# Designing a nanobody against a SelB winged-helix domain protein

The target is a protein from Clostridia containing the fourth winged-helix domain of elongation factor SelB, and the sequence shown may be just one domain.

Target sequence: MLKTRILEKNCYEEAKKLIYDYIKKNGSITAAQWRDLLNTSRKYAVALLENFDSIKLTKRIDDKRVLQD

Starting nanobody: QVQLVESGGGLVQTGDSLRLSCAASGRDGIIFIMGWFRQAPGKERELVAAISWIRGETYYADFAKGRFTISRDNAKNMLYLRMSSLKPEDTAVYYCAAAVLTIIGGLPVDYDYWGQGTQVTVSS

Predicted starting complex, target first:
Amino acid sequence: MLKTRILEKNCYEEAKKLIYDYIKKNGSITAAQWRDLLNTSRKYAVALLENFDSIKLTKRIDDKRVLQD
Amino acid sequence: QVQLVESGGGLVQTGDSLRLSCAASGRDGIIFIMGWFRQAPGKERELVAAISWIRGETYYADFAKGRFTISRDNAKNMLYLRMSSLKPEDTAVYYCAAAVLTIIGGLPVDYDYWGQGTQVTVSS
């Protein structure tokens, strides 16, 4: 049925768009900035950043992430 | 885990206003969308309104446009639905729902969480 269609959006794809847009605008993002943007715990914010590193969306440089070309 | 608790339902008369609240607790995962659904007796559960938790963008079912307003308070993890110009047809159990992203073993996983519902009854 269609009762949950709006909630079937791909949250992971939205998360990728969010971090991409943020870094394009600001140059980089810290784990704390990402945590606050997502309104979540540091644990989940860092776990998602590590996933983004693993798929080569982002690259960790010291305490920041930048987009990986 | 995310837990959702609705409140604010009750018996009101046609034309009245009512504000529903949903408290989200737990920080297991990342909330991306929250919304209100309703289910009247003998009918299927239907979307009322939804809001992007991060961006604040809103969506409304046609029957809700102009009468209902969804809003959020990210600092308090609260979701609201202000209902005005209520009609007997709005009588239903109203459910809070959340679309959440979590990471399990390095893999992103989407979950939907649902509250237990709050009854809204609109008398003529």

The site is mostly helical, with hydrophobic target residues such as L7, C11, L18 and L48 alongside the charged E14 and K17. Numbering runs sequentially along each chain rather than following an antibody scheme. All structures and outcomes here are computed predictions, not measurements.

## I30→D and I33→V

What happens when two CDR1 isoleucines become aspartate and valine?

Predicted binding is much weaker. I30 originally rests against target L38, T40 and Y44, and I33 against target L7, but the variant cannot be placed reliably. Burying a charge may be costly, though neither substitution is tested alone.

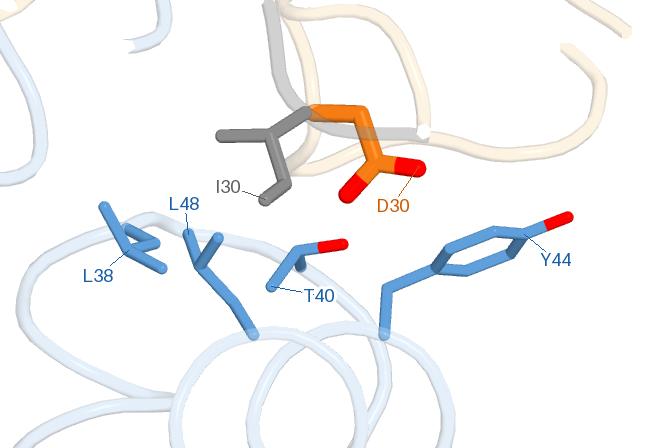
I30→D overlaid on the earlier pose, with the old side chain gray, the new one orange and target L38, T40 and Y44 blue. Only one of the repeated predictions is pictured each time, with dashes for its possible hydrogen bonds; the discussion ignores those that don't recur across predictions.

## G29→D, R55→G and P108→S

What about one substitution in each CDR?

The trio is predicted to be very damaging. Beforehand, G29's backbone hydrogen-bonds to target T40, R55 pairs with target D21, and P108 lies against target Y12. No dependable pose emerges afterward, leaving the cause unclear.

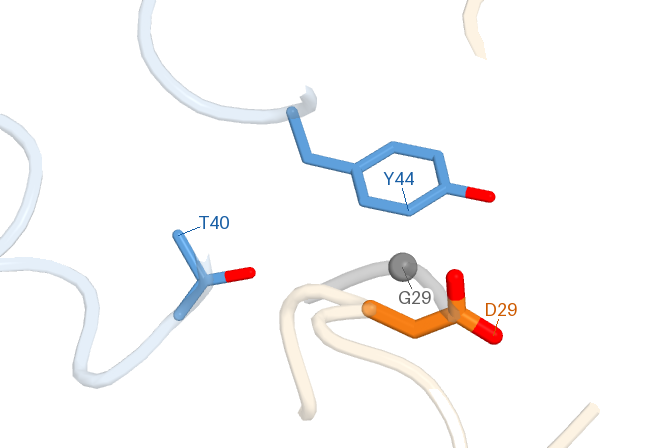
G29→D overlaid on the earlier pose, near target T40 and Y44.

## A99→I and I103→L

How does CDR3 fare with isoleucine at 99 and leucine at 103?

Predicted binding is stronger, making this the best design so far. A99 touches target L7, whereas I99 reaches target L2, K3 and C11. L103 keeps the contacts with target A47 and L48. Extra hydrophobic surface may help, although the credit belongs to the pair.

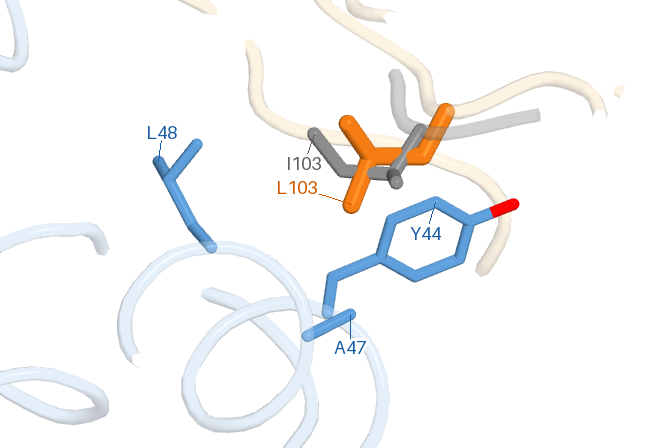
I103→L beside target Y44, A47 and L48.

## I33→A, I99→R and D110→P

What do alanine, arginine and proline do here?

They are predicted to impair binding severely. A33 gives up target L2 and I6 and only grazes L7. R99 hydrogen-bonds to the target's L7 backbone, but P110 loses aspartate's salt bridge to target K3 and hydrogen bond to target C11. The losses plausibly outweigh the gain.

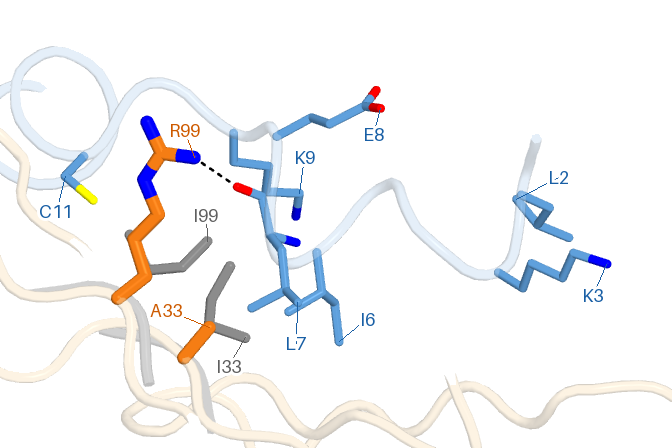
I99→R and I33→A near target L2, I6, L7 and C11.

## F32→V

Does replacing this CDR1 ring with valine matter?

It is predicted to be tolerated, with no clear gain, and is not kept. Valine still meets target C11 and E14 but loses A15, while binder S52 gains a hydrogen bond to target E14. The ring appears dispensable.

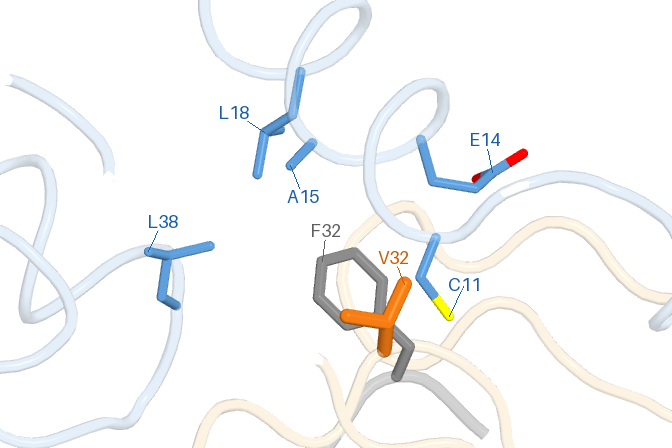
F32→V beside target C11, E14 and A15.

## F32→V and D112→V

What if D112→V accompanies F32→V?

Predicted binding is about the same, so the best design so far stands. The pose shifts and V32 again touches target C11 and E14. Neither aspartate nor valine at CDR3 position 112 makes a lasting contact.

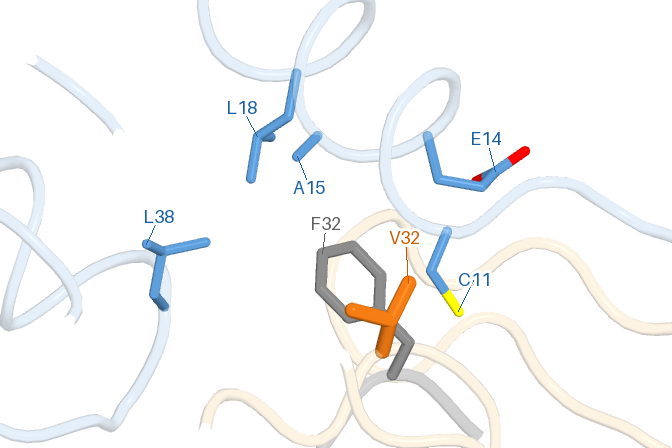
F32→V with target C11, E14 and L18.

## F32→V, D110→N and D112→V

And if D110→N joins those two?

The combination is predicted to strengthen binding, and all three are carried forward. N110 trades the salt bridge to target K3 and the bond to the target's C11 backbone for a hydrogen bond to its E8 backbone. In a shifted pose, V112 meets target T4 and E8, and framework E44 pairs with target K3. Only D110→N separates this trial from the previous one, suggesting that a neutral amide suits position 110 alongside these valines.

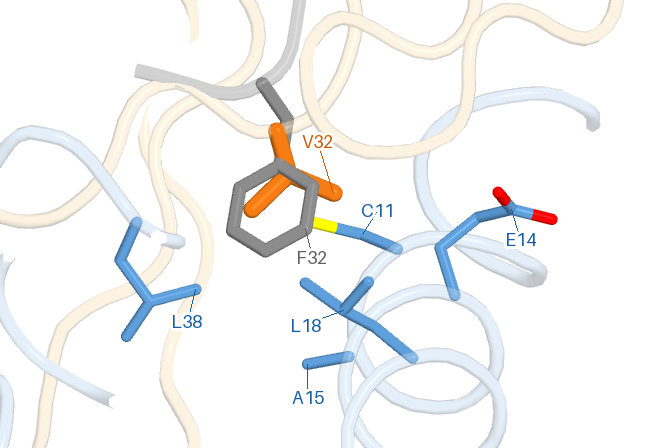
F32→V near target C11, E14 and L38.

## I104→R

How does arginine fare at CDR3 position 104?

Predicted binding is weaker. Neither side chain steadily touches the target, so direct contacts do not explain this. Elsewhere, binder E44 loses its salt bridge to target K3.

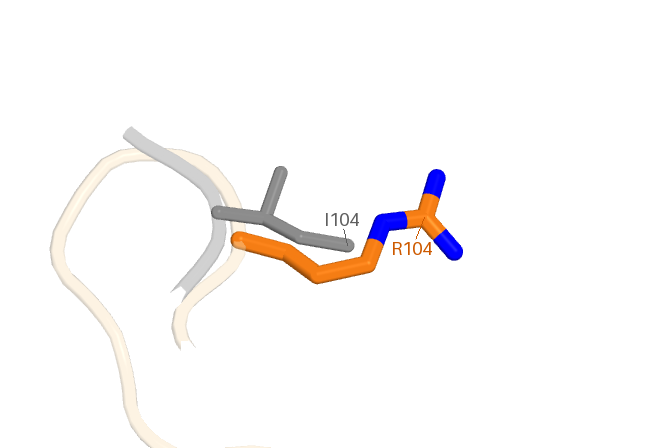
I104→R, with no target residue close enough to draw.

## V32→M and L103→I

What comes of these two hydrophobic exchanges?

They leave predicted binding essentially unchanged and are not kept. M32 adds target A15 to C11 and E14, while I103 covers target A47, L48 and N51 as leucine does. Both positions seem to accept some variation in shape.

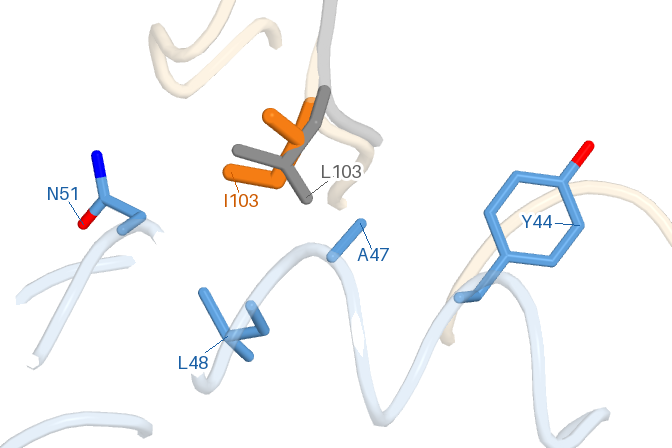
L103→I beside target A47, L48 and N51.

## R55→T and N110→D

What if threonine replaces R55 while aspartate returns to 110?

This is predicted to weaken binding greatly. R55 lies along target E14, K17 and L18, forming a salt bridge with E14, whereas the short threonine only brushes L18. D110 bonds to the target backbone at C11 instead of E8, and the pose moves. Either substitution could contribute.

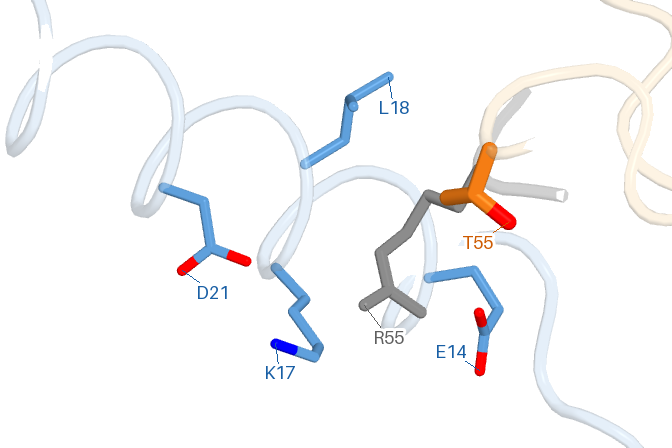
R55→T near target E14, K17 and L18.

## I30→Y

What does an aromatic side chain do at position 30?

Tyrosine is predicted to impair binding. It retains target L38 and Y44, leaves T40 and reaches A15 and L18. The pose shifts and binder D28 loses its hydrogen bond to target Y44, so accommodating the larger ring may disturb its neighbors.

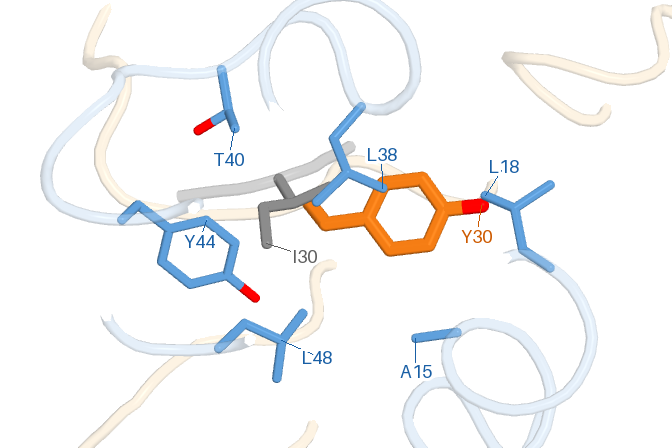
I30→Y among target A15, L18, L38 and Y44.

## R27→H, G29→F and I99→Y

How do rings at these three positions fare?

Predicted binding is far weaker. H27 loses a marginal contact with target S41, and F29 preserves the backbone bond to target T40. Where I99 sits against target L7, E8 and C11, tyrosine only skims L7 and C11. A poor fit there is one possible cause.

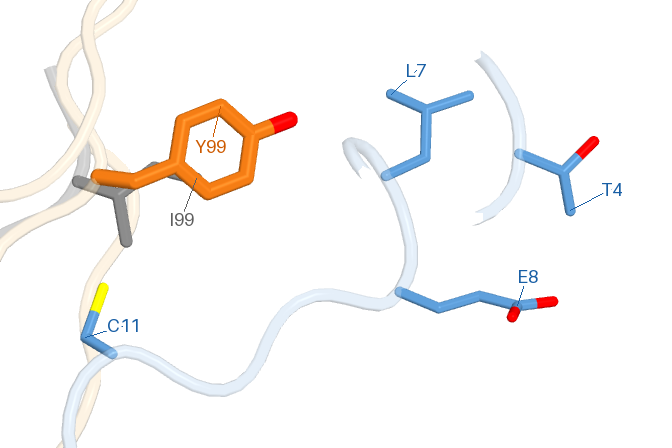
I99→Y near target L7, E8 and C11.

## V32→F, S52→N and I54→R

What follows when F32 returns with two CDR2 substitutions?

The set is predicted to be highly damaging. F32 regains target A15, and N52 maintains the hydrogen bond to target E14. I54 nestles among target E14, A15, L18 and L38, but arginine merely grazes target L18 and L37 in a shifted pose. A long, charged side chain probably suits this largely nonpolar patch poorly.

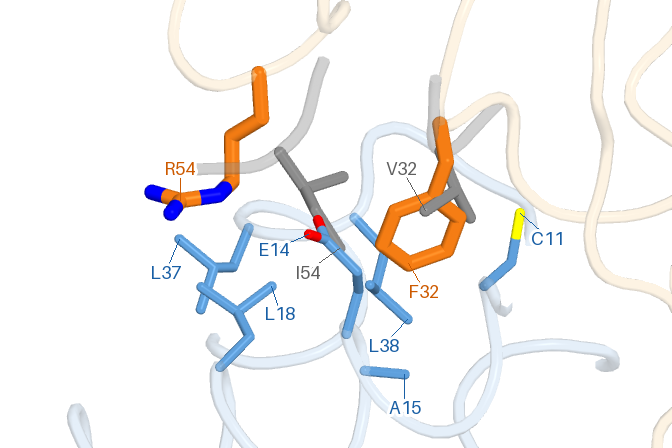
I54→R and V32→F with target E14, A15, L18 and L38.

## W53→M

Does exchanging this CDR2 tryptophan for methionine matter?

The substitution is predicted to be advantageous and joins the best design so far. Neither residue has a stable contact with the target, so the contacts leave the gain unexplained.

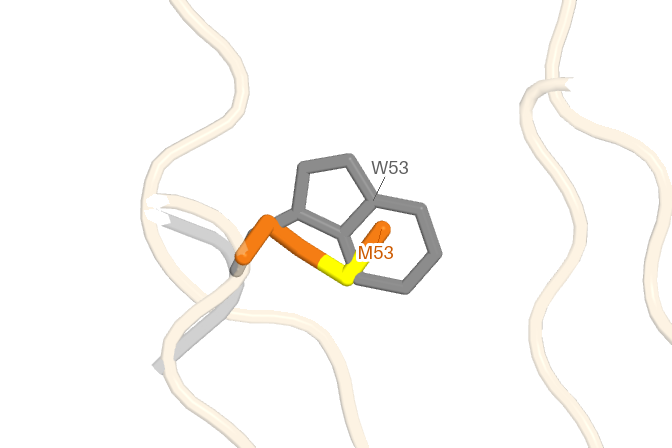
W53→M, with no target residue near enough to show.

## G29→N and I54→V

What about asparagine at 29 and valine at 54?

Together they are predicted to weaken binding sharply. N29 keeps the backbone bond to target T40, while V54 holds target L18 and L38 but loses E14 and A15. Valine's shorter reach, the loss of glycine's flexibility, or both could be responsible.

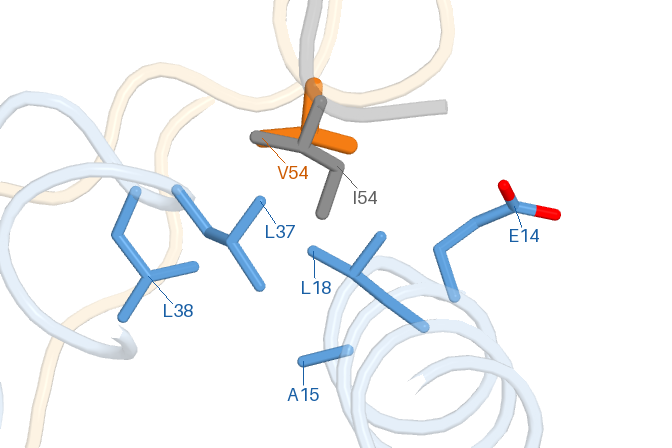
I54→V beside target E14, A15, L18 and L38.

## I30→L and L103→Y

How do leucine at 30 and tyrosine at 103 combine?

Predicted binding is much weaker. L30 retains target L38, T40 and Y44 but loses L48. Y103 stays on target A47 and L48 while exchanging N51 for Y44. Both now touch the same target tyrosine, which may strain the fit.

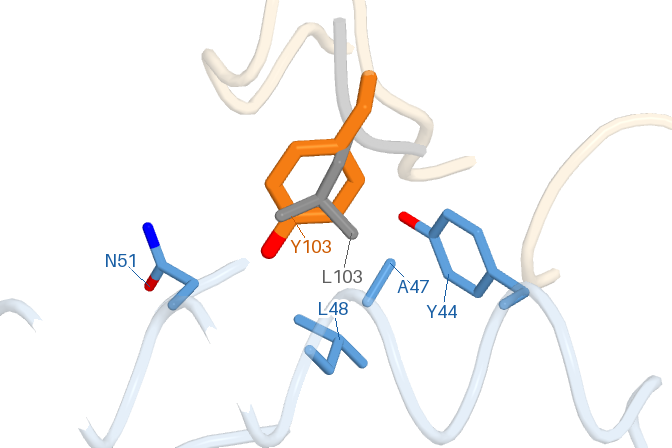
L103→Y near target Y44, A47 and L48.

## R55→D

What does reversing the charge at position 55 do?

It is predicted to impair binding greatly. Aspartate makes no sustained contact, forfeiting the salt bridge to target E14 and the packing along target K17 and L18. Arginine's length and charge appear to outweigh any repulsion from target K17.

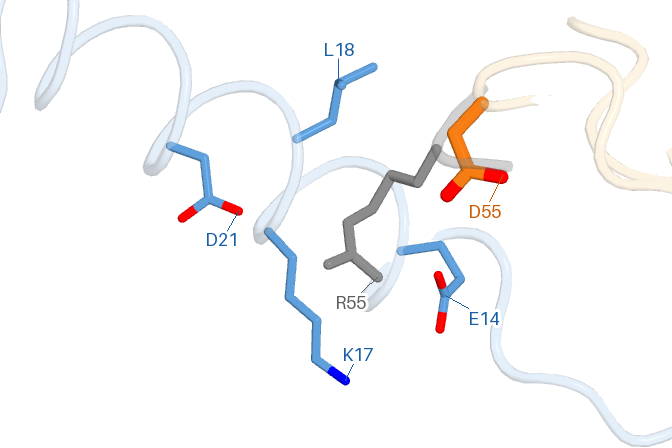
R55→D with target E14, K17, L18 and D21.

## V32→M, I33→E and L103→I

What happens when I33→E accompanies V32→M and L103→I?

Predicted binding is weaker. E33 leaves target L7 and C11 for I6 and a salt bridge with K9. M32 trades target E14 for A15, and I103 loses target N51. Since those two substitutions are tolerated before W53→M, glutamate is the likeliest cause, despite its new ion pair.

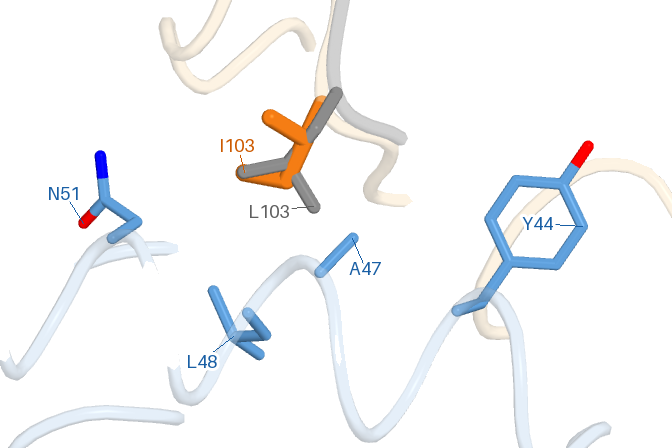
L103→I with target Y44, A47, L48 and N51.

## The resulting design

The best design overall carries F32→V, W53→M, A99→I, I103→L, D110→N and D112→V. Its predicted binding is much stronger than the starting nanobody's, and its interface is modelled with confidence.

Final sequence: QVQLVESGGGLVQTGDSLRLSCAASGRDGIIVIMGWFRQAPGKERELVAAISMIRGETYYADFAKGRFTISRDNAKNMLYLRMSSLKPEDTAVYYCAAIVLTLIGGLPVNYVYWGQGTQVTVSS

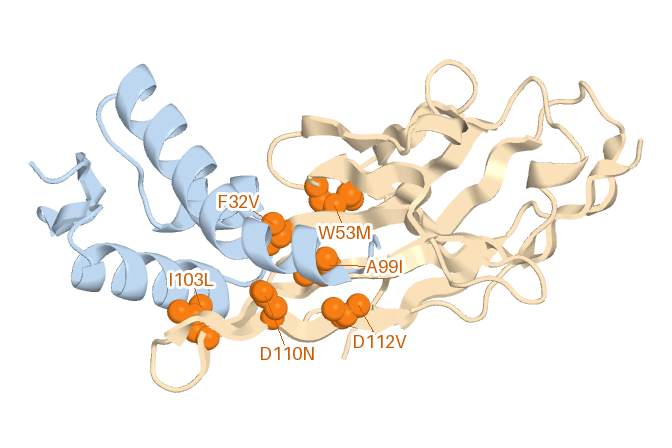
The final complex, with the target pale blue, the binder pale orange and side chains that differ from the start as orange spheres.

## What does this target want from a binder?

The predictions favor aliphatic side chains of closely matched size: I30 against target L38, Y44 and L48, I33 and I99 against target L7 and C11, I54 against target A15 and L18, and leucine or isoleucine at 103 against target A47 and L48. Binder position 32 accepts valine, methionine or phenylalanine.

Around that core, they favor R55 paired with target E14, and a neutral N110 bonded to the target's E8 backbone with V112 nearby. They also prefer methionine to tryptophan at 53 and isoleucine to arginine at 104, although neither position makes steady contact.

They disfavor tyrosine at 30 and aspartate at 55. Evidence from combined substitutions also argues against charges at 30, 33, 54 or 99, shorter side chains at 33, 54 or 55, tyrosine at 99 or 103, and replacing G29.